Fitting a nanobody to a cupin protein

A glutamate on one strand of our target, a cupin type-2 domain-containing protein, joins a second glutamate, a histidine and a phenylalanine to form a patch that is both acidic and aromatic. Here we follow a nanobody modelled against this site through mutations chosen by a script. All structures and outcomes are computed, so statements about binding reflect predicted interface quality, with no experiment behind them.

The target sequence is: MPKKLSDFPVHLGRGGLAATLPAFTGEMQWYEEYERLYPDDGAEGRLVSLHTFSSPWTMWEMHPKGHELVFCISGDLVLIRELPDGTEQRVALTAGDYAINPPGVWHTADVEGEASVVFITAGEGTCHRQRIPSDV

The starting nanobody is: QVQLQESGGGLVQAGGSLRLSCAGSGRPAGILGNAWFRQAPGKEREFVSSIFKKDGSTVYRDSVKGRFTIARDNAANAVYLQMNSLKPEDTAVYYCAAISYLARGEYWGQGTQVTVSS

The predicted pose of the binder on its target:
């Protein structure tokens, strides 16, 4: 039976492992349990997930321990990065486009209408801070 | 599945006040925070306010700053929006959101109508 990535994320691990994860809840407990499942994979472990957005993000994120692939599969997403010098970089993504967030780079996003996005994330140690989304 | 329920909307005269409530807003456990958005007829949904669960810090869109106050009751797992000095342009459906870990996957209520008459 095929699975929806939005319901059952995938762990990519050492030795070419691809494993279906438990049903996604979005809770911190889900991520904490996931991290316990593959403790030896370290920076090799990647979480593959799909999310749909209909509003600007209210948080900035930063992944300190690895790169993140951001694949837009439908709609329009503007990825917004804070560069080391404090300036803002905006990257417009449409269906089929991707971008890569380097480790340590703060990022957020704007969405007009709706966008569906696949993330491939080395997410250990992820940090968040508040954002004020721009007025439309 | 998390279900958020807004309440406290209604009809109020300009200059009046309303207090919106969002039940279930602290579910699931480990959310990053809560936000209020609003949508007027024919307009895009817009950010109103948010509160970060970790440290209680708050942010507001400029047009409501000083008039609206967001607050979170951690014991009750609820979030509130106190709206003072209401203006006709505040008329909208107000939506509560709980923001999941990694800022992906948001949980939304069905909305509560606020109507401000002159």
């Amino acid at each position: 039976m095929p699975k929806k990535l939005s319901d059952f994320p995938v762990h990519l691990g050492r030795g070419g492992l691809a494993a279906t994860l438990p049903a996604f809840t979005g809770e911190m407990q889900w991520y904490e349990e996931y991290e316990r499942l593959y403790p030896d994979d370290g920076a090799e472990g990647r979480l593959v997930s799909l999310h749909t957005f209909s509003s600007p993000w209210t948080m900035w994120e930063m992944h300190p321990k690895g790169h993140e692939l951001v694949f837009c599969i439908s709609g329009d997403l503007v990825l917004i990065r804070e560069l080391p010098d404090g300036t803002e970089q905006r990257v417009a993504l449409t269906a089929g486009d991707y971008a890569i967030n380097p480790p340590g780079v703060w990022h957020t996003a704007d969405v007009e209408g709706e966008a569906s996005v696949v993330f491939i994330t080395a997410g250990e140690g992820t940090c968040h801070r508040q954002r004020i989304p721009s007025d439309v | 599945q998390v279900q958020l329920q807004e309440s406290g909307g209604g009809l109020v005269q300009a200059g009046g006040s309303l207090r919106l409530s969002c039940a279930g807003s602290g579910r699931p456990a480990g959310i990053l925070g809560n936000a209020w958005f609003r949508q007027a007829p024919g307009k895009e949904r817009e950010f109103v306010s948010s509160i970060f669960k970790k440290d209680g810090s708050t942010v507001y869109r400029d047009s409501v700053k000083g008039r609206f106050t967001i607050a979170r009751d951690n014991a009750a797992n609820a979030v509130y929006l106190q709206m003072n000095s209401l203006k006709p342009e505040d008329t909208a459906v107000y939506y509560c959101a709980a923001i999941s870990y990694l800022a992906r996957g948001e949980y939304w209520g069905q909305g509560t109508q606020v109507t401000v008459s002159s």

Numbering runs sequentially along each chain, not by an antibody scheme. At the start, the binder's CDR3 loop puts Arg104 against target Glu61 and Glu68, and Tyr101 against target Met28 and Tyr31. Its CDR2 loop meets target Met59 and Gln130. Each trial is compared with the parent, the best design so far.

Trial 1 combines G33A in CDR1 with G105L in CDR3, and predicted binding is improved. Binder Ala33 brushes target Met59, where glycine had no lasting contact. Position 105 trades glancing contacts with target His51 and Phe53 for equally light ones with Thr25 and Gly26. The binder's framework residue Phe47 also moves onto target Gln130 and Ile132, so the gain may come from a general resettling. Both mutations are kept.

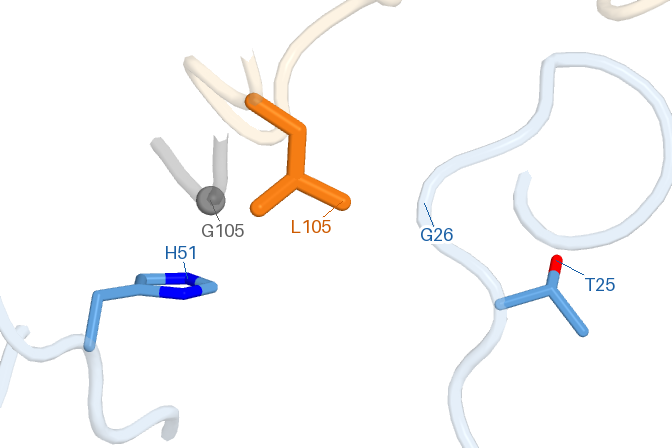
G105L is shown with the old side chain in gray, the new one in orange, and target Thr25, Gly26 and His51 in blue. The close-ups each come from a single predicted structure, whose polar contacts are dashed; the text goes by what most predictions agree on, which may be fewer bonds.

Trial 2 makes P28T and A29L in CDR1 and L102G in CDR3, with a strongly positive predicted effect. The CDR1 contacts hardly change. Binder Leu102 rested against target Tyr31, Thr126 and His128, whereas Gly102 hydrogen-bonds to His128 through its backbone, and its neighbors gain packing. Removing the side chain may let the loop settle closer, though no mutation can be credited alone. All three enter the parent.

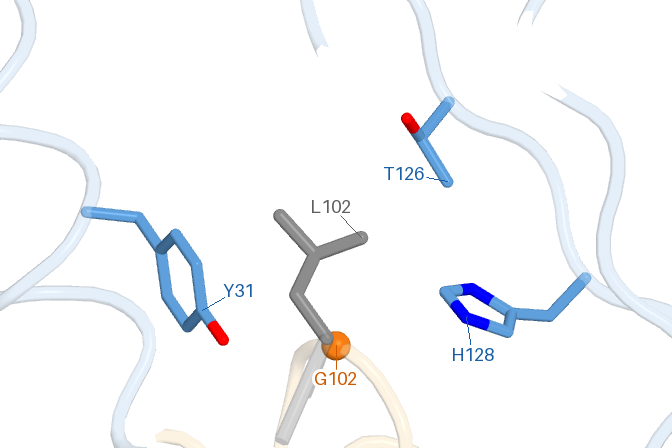
L102G is shown beside target Tyr31, Thr126 and His128.

Trial 3, Y107K in CDR3, is predicted to be harmful. Neither residue holds a steady contact with the target, but binder Tyr101 loses its backbone hydrogen bond to target Gly26 and its packing against Glu27 and Met28. The ring at 107 may help support the loop's shape. The parent stays.

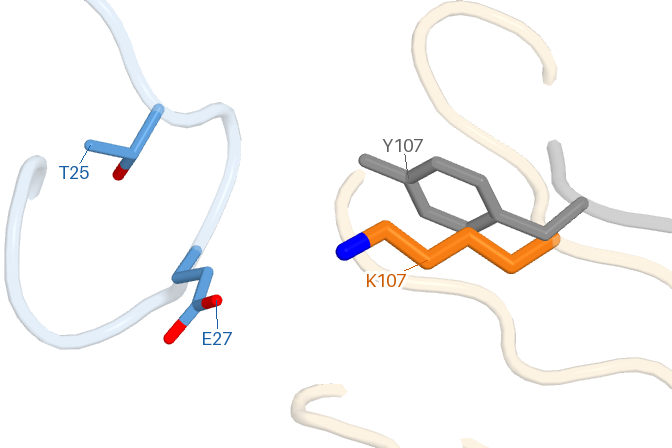
Y107K appears with target Thr25 and Glu27.

Trial 4 changes CDR3 with Y101L, R104E and L105F, and predicted binding is sharply reduced. No reliable binding position emerges, leaving only the old contacts to interpret. Binder Arg104 formed salt bridges with target Glu61 and Glu68, which would probably repel a glutamate. The contacts of binder Tyr101, and of Leu105 with target Phe24, are also at stake. The set is discarded.

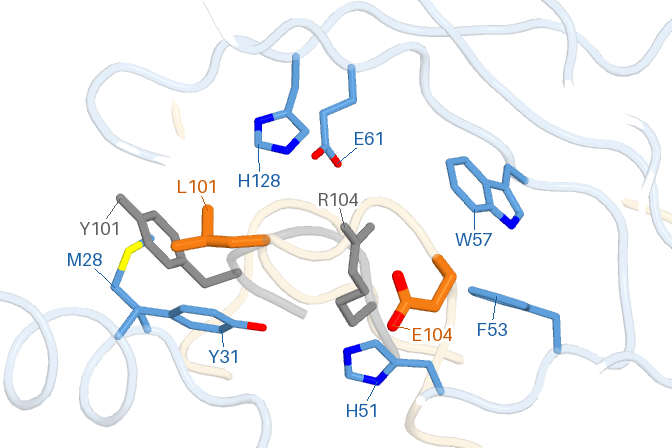
R104E and Y101L are drawn among target residues including Met28, Tyr31, His51 and Glu61.

Trial 5 brings L29I, S50T and I99D, one in each CDR, and the predicted effect is strongly negative. Binder Ile29 still grazes target Glu27, and Thr50 keeps the hydrogen bond to target Gln130. Binder Asp99 gains a hydrogen bond to target Thr58 but puts a charge against Met59, which loses its contact with binder Leu32. A carboxylate may suit that greasy surface poorly, although the trial does not isolate it. None is kept.

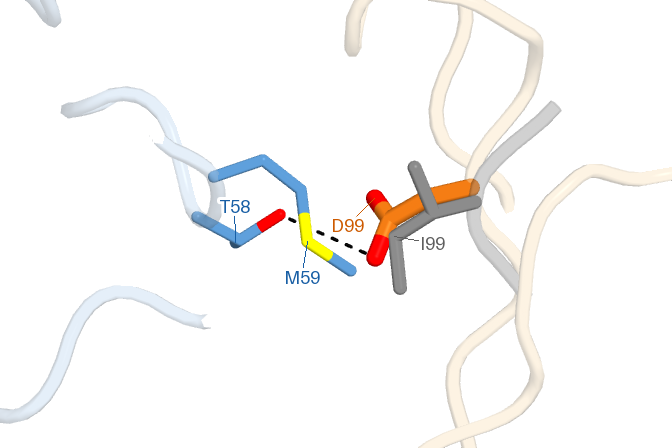
I99D is shown next to target Thr58 and Met59.

In trial 6, R27K in CDR1 joins S100V and R104L in CDR3, a combination predicted to be very harmful. The nanobody can no longer be placed with confidence. In the parent, binder Arg27 pairs with target Glu27, and Ser100 lies against target Gly26. Leucine at 104 cannot form arginine's salt bridges, a plausible cause, but the other mutations may contribute. The parent stands.

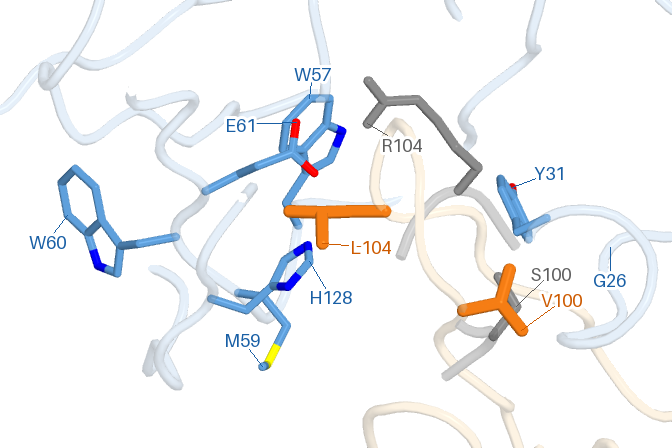
R104L and S100V appear with target residues including Gly26, Trp57, Met59 and Glu61.

Trial 7 makes F52S in CDR2, and predicted binding is greatly reduced. The binder's phenyl ring covered target Met59, Arg129 and Gln130, and without it there is no convincing arrangement of the complex. A small polar serine probably cannot replace that broad packing surface, so Phe52 stays.

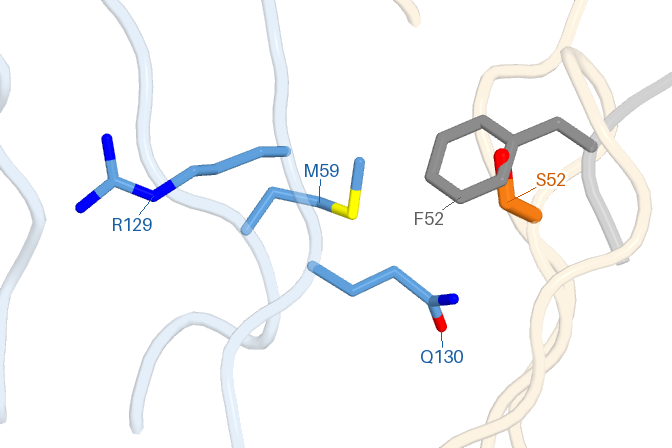
F52S is drawn with target Met59, Arg129 and Gln130.

Trial 8 takes L29I alone, and predicted binding is essentially unchanged. Either isomer only skims target Glu27 from CDR1. This suggests that trial 5's loss involves S50T, I99D or both. The parent keeps Leu29.

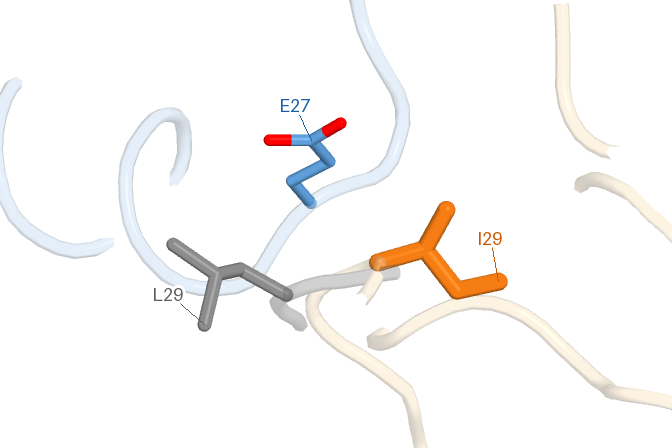
L29I is shown near target Glu27.

Trial 9, K53L in CDR2, is predicted to be helpful. Neither the charged lysine nor the nonpolar leucine touches the target consistently, so the contacts do not explain the gain. Leu53 is carried forward.

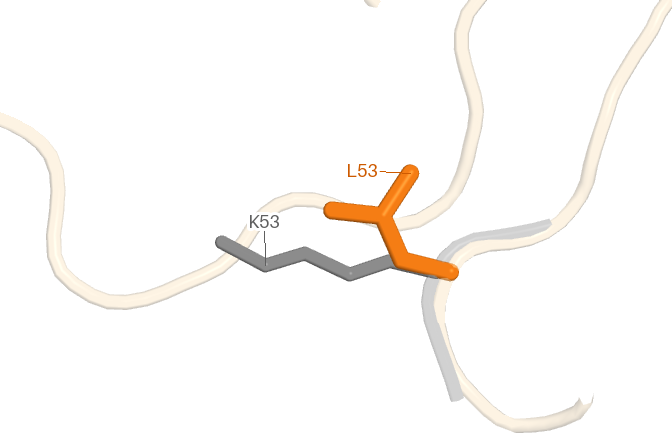
K53L is shown with no target residue close enough to draw.

Trial 10 combines V59T in CDR2 with Y101I and G102Q in CDR3, for a strongly negative predicted effect. Binder Thr59 packs as valine did, against target Gln130 and Ile132. Binder Ile101 keeps target Met28 and Tyr31, but its backbone bonds to His128 instead of Gly26. Binder Gln102 gives up target His128 for hydrogen bonds to Tyr31 and His51. The salt bridge from binder Arg61 to target Asp135 also disappears. The new bonds apparently fail to repay the rearrangement, and the mutations are dropped.

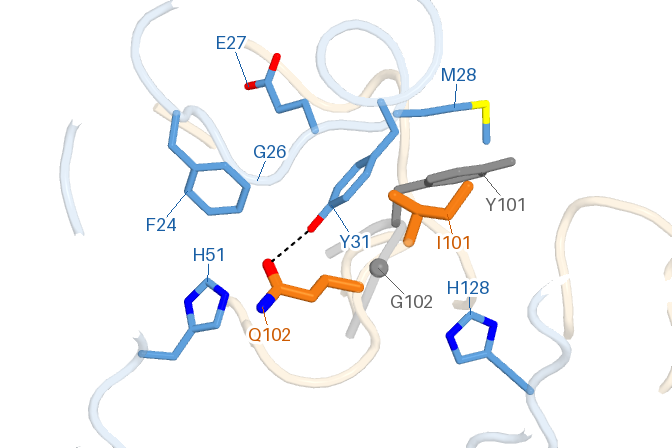
Y101I and G102Q appear among target residues including Gly26, Met28, Tyr31, His51 and His128.

Trial 11 makes R104N in CDR3, and predicted binding is sharply reduced. The binder's arginine lay against target His51 and Phe119 while pairing with both glutamates. Asparagine instead contacts target Trp57 and Met59, and the nanobody shifts. This single mutation suggests that the patch calls for arginine's reach and positive charge, consistent with trials 4 and 6. Arg104 remains.

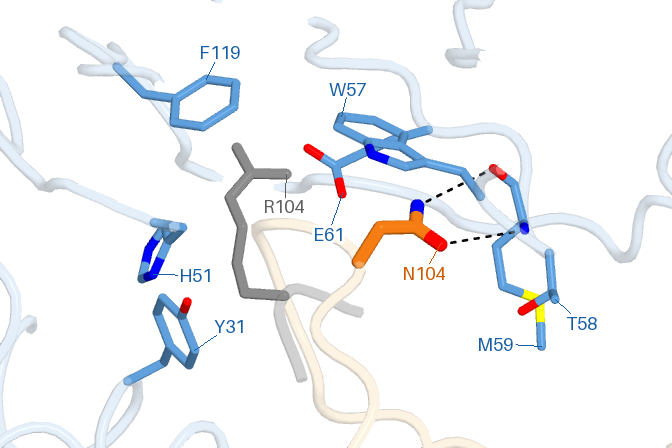
R104N is drawn with target residues including His51, Trp57, Met59, Glu61 and Phe119.

Trial 12 pairs L32N in CDR1 with Y101S in CDR3 and is predicted to be very harmful. Binder Leu32 sat against target Met59 and His128, while Tyr101 engaged the target from Gly26 to Met28 and at Tyr31. Both polar replacements merely brush His128. Lost hydrophobic packing is a likely cause, though each mutation's share is unknown. Neither is kept.

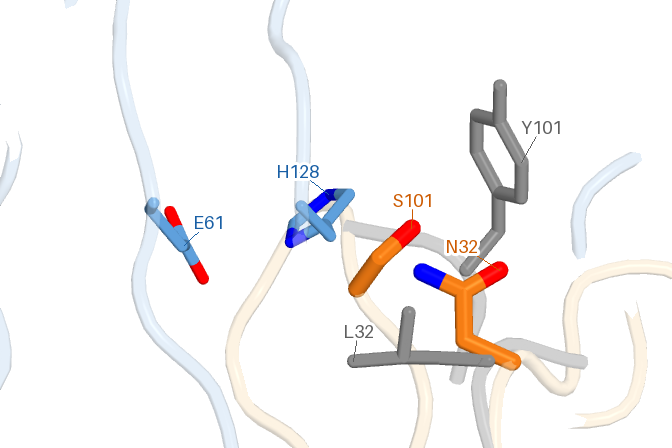
Y101S and L32N are shown with target Glu61 and His128, with the old binder laid onto the new pose.

In trial 13, Y107G in CDR3 has a strongly negative predicted effect. The tyrosine only grazes target Thr25, and glycine makes no stable contact. Yet binder Ser100, Tyr101 and Trp108 all lose some packing. As with Y107K, the cost seems indirect, perhaps through a less well supported loop. Tyr107 is retained.

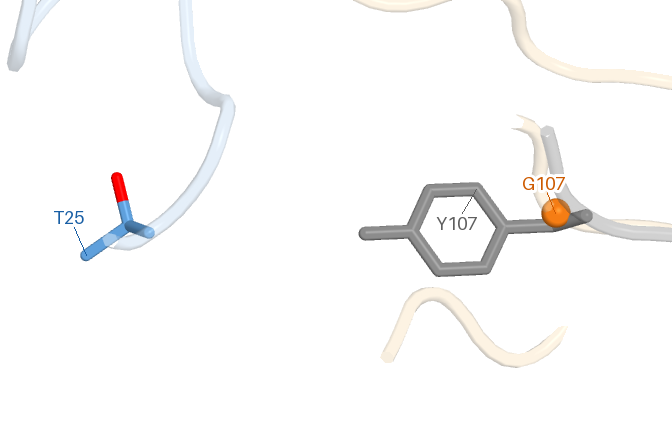
Y107G appears beside target Thr25.

Trial 14 makes S50A in CDR2, and predicted binding is reduced. Removing the serine hydroxyl replaces a hydrogen bond to target Gln130 with a faint contact, which probably accounts for the loss. The parent stays.

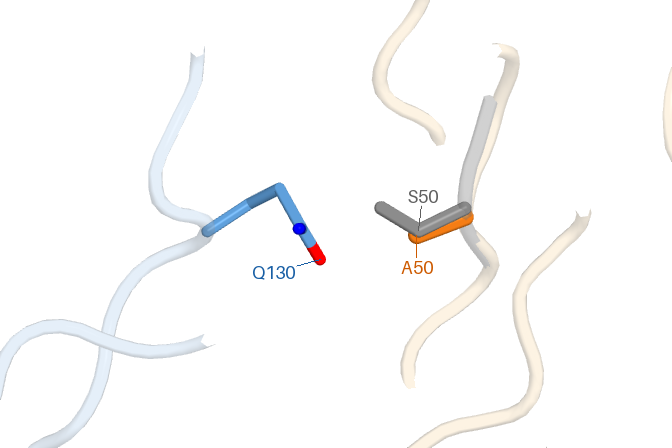
S50A is drawn with target Gln130.

Trial 15 tries S50Q at the same position, and predicted binding is greatly reduced. Glutamine lies against target Met59 and Gln130 without the hydrogen bond. Binder Val59 also loses target Ile132, and binder Ile99 loses target Met59, suggesting that the longer side chain crowds its neighbors. Ser50 is kept.

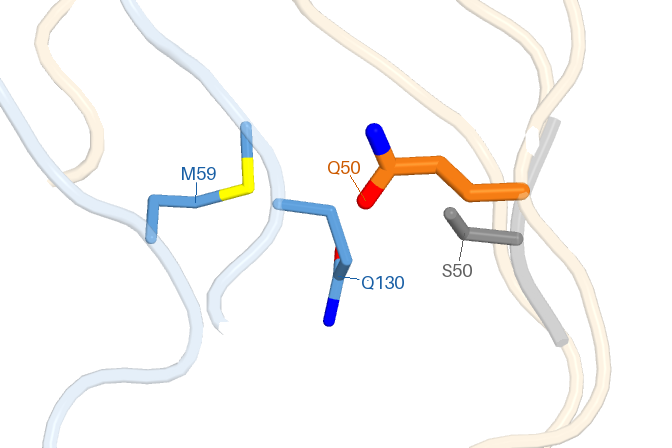
S50Q is shown with target Met59 and Gln130.

The best design is the one from trial 9, carrying P28T, A29L, G33A, K53L, L102G and G105L. Its interface is confidently modelled, and predicted binding is greatly improved over the start.

Its sequence is: QVQLQESGGGLVQAGGSLRLSCAGSGRTLGILANAWFRQAPGKEREFVSSIFLKDGSTVYRDSVKGRFTIARDNAANAVYLQMNSLKPEDTAVYYCAAISYGARLEYWGQGTQVTVSS

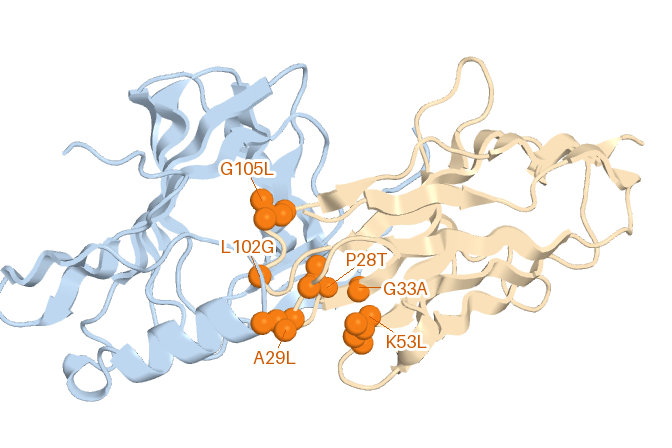
The whole final complex shows the target in pale blue and the binder in pale orange, with side chains that differ from the start as orange spheres.

Against this target, the predictions favor a long, positive arginine at binder position 104 for target Glu61 and Glu68, an aromatic ring at 52 across target Met59, Arg129 and Gln130, and a small hydrogen-bonding serine at 50 for Gln130. They also favor tyrosine at 107 and leucine at 53, despite little or no direct contact. With less certainty, because the mutations came in groups, they favor tyrosine at 101, glycine at 102, and hydrophobic residues at 32 and 99 around target Met59. The changes to avoid are removing the charge at 104, stripping the rings at 52 or 107, and crowding position 50.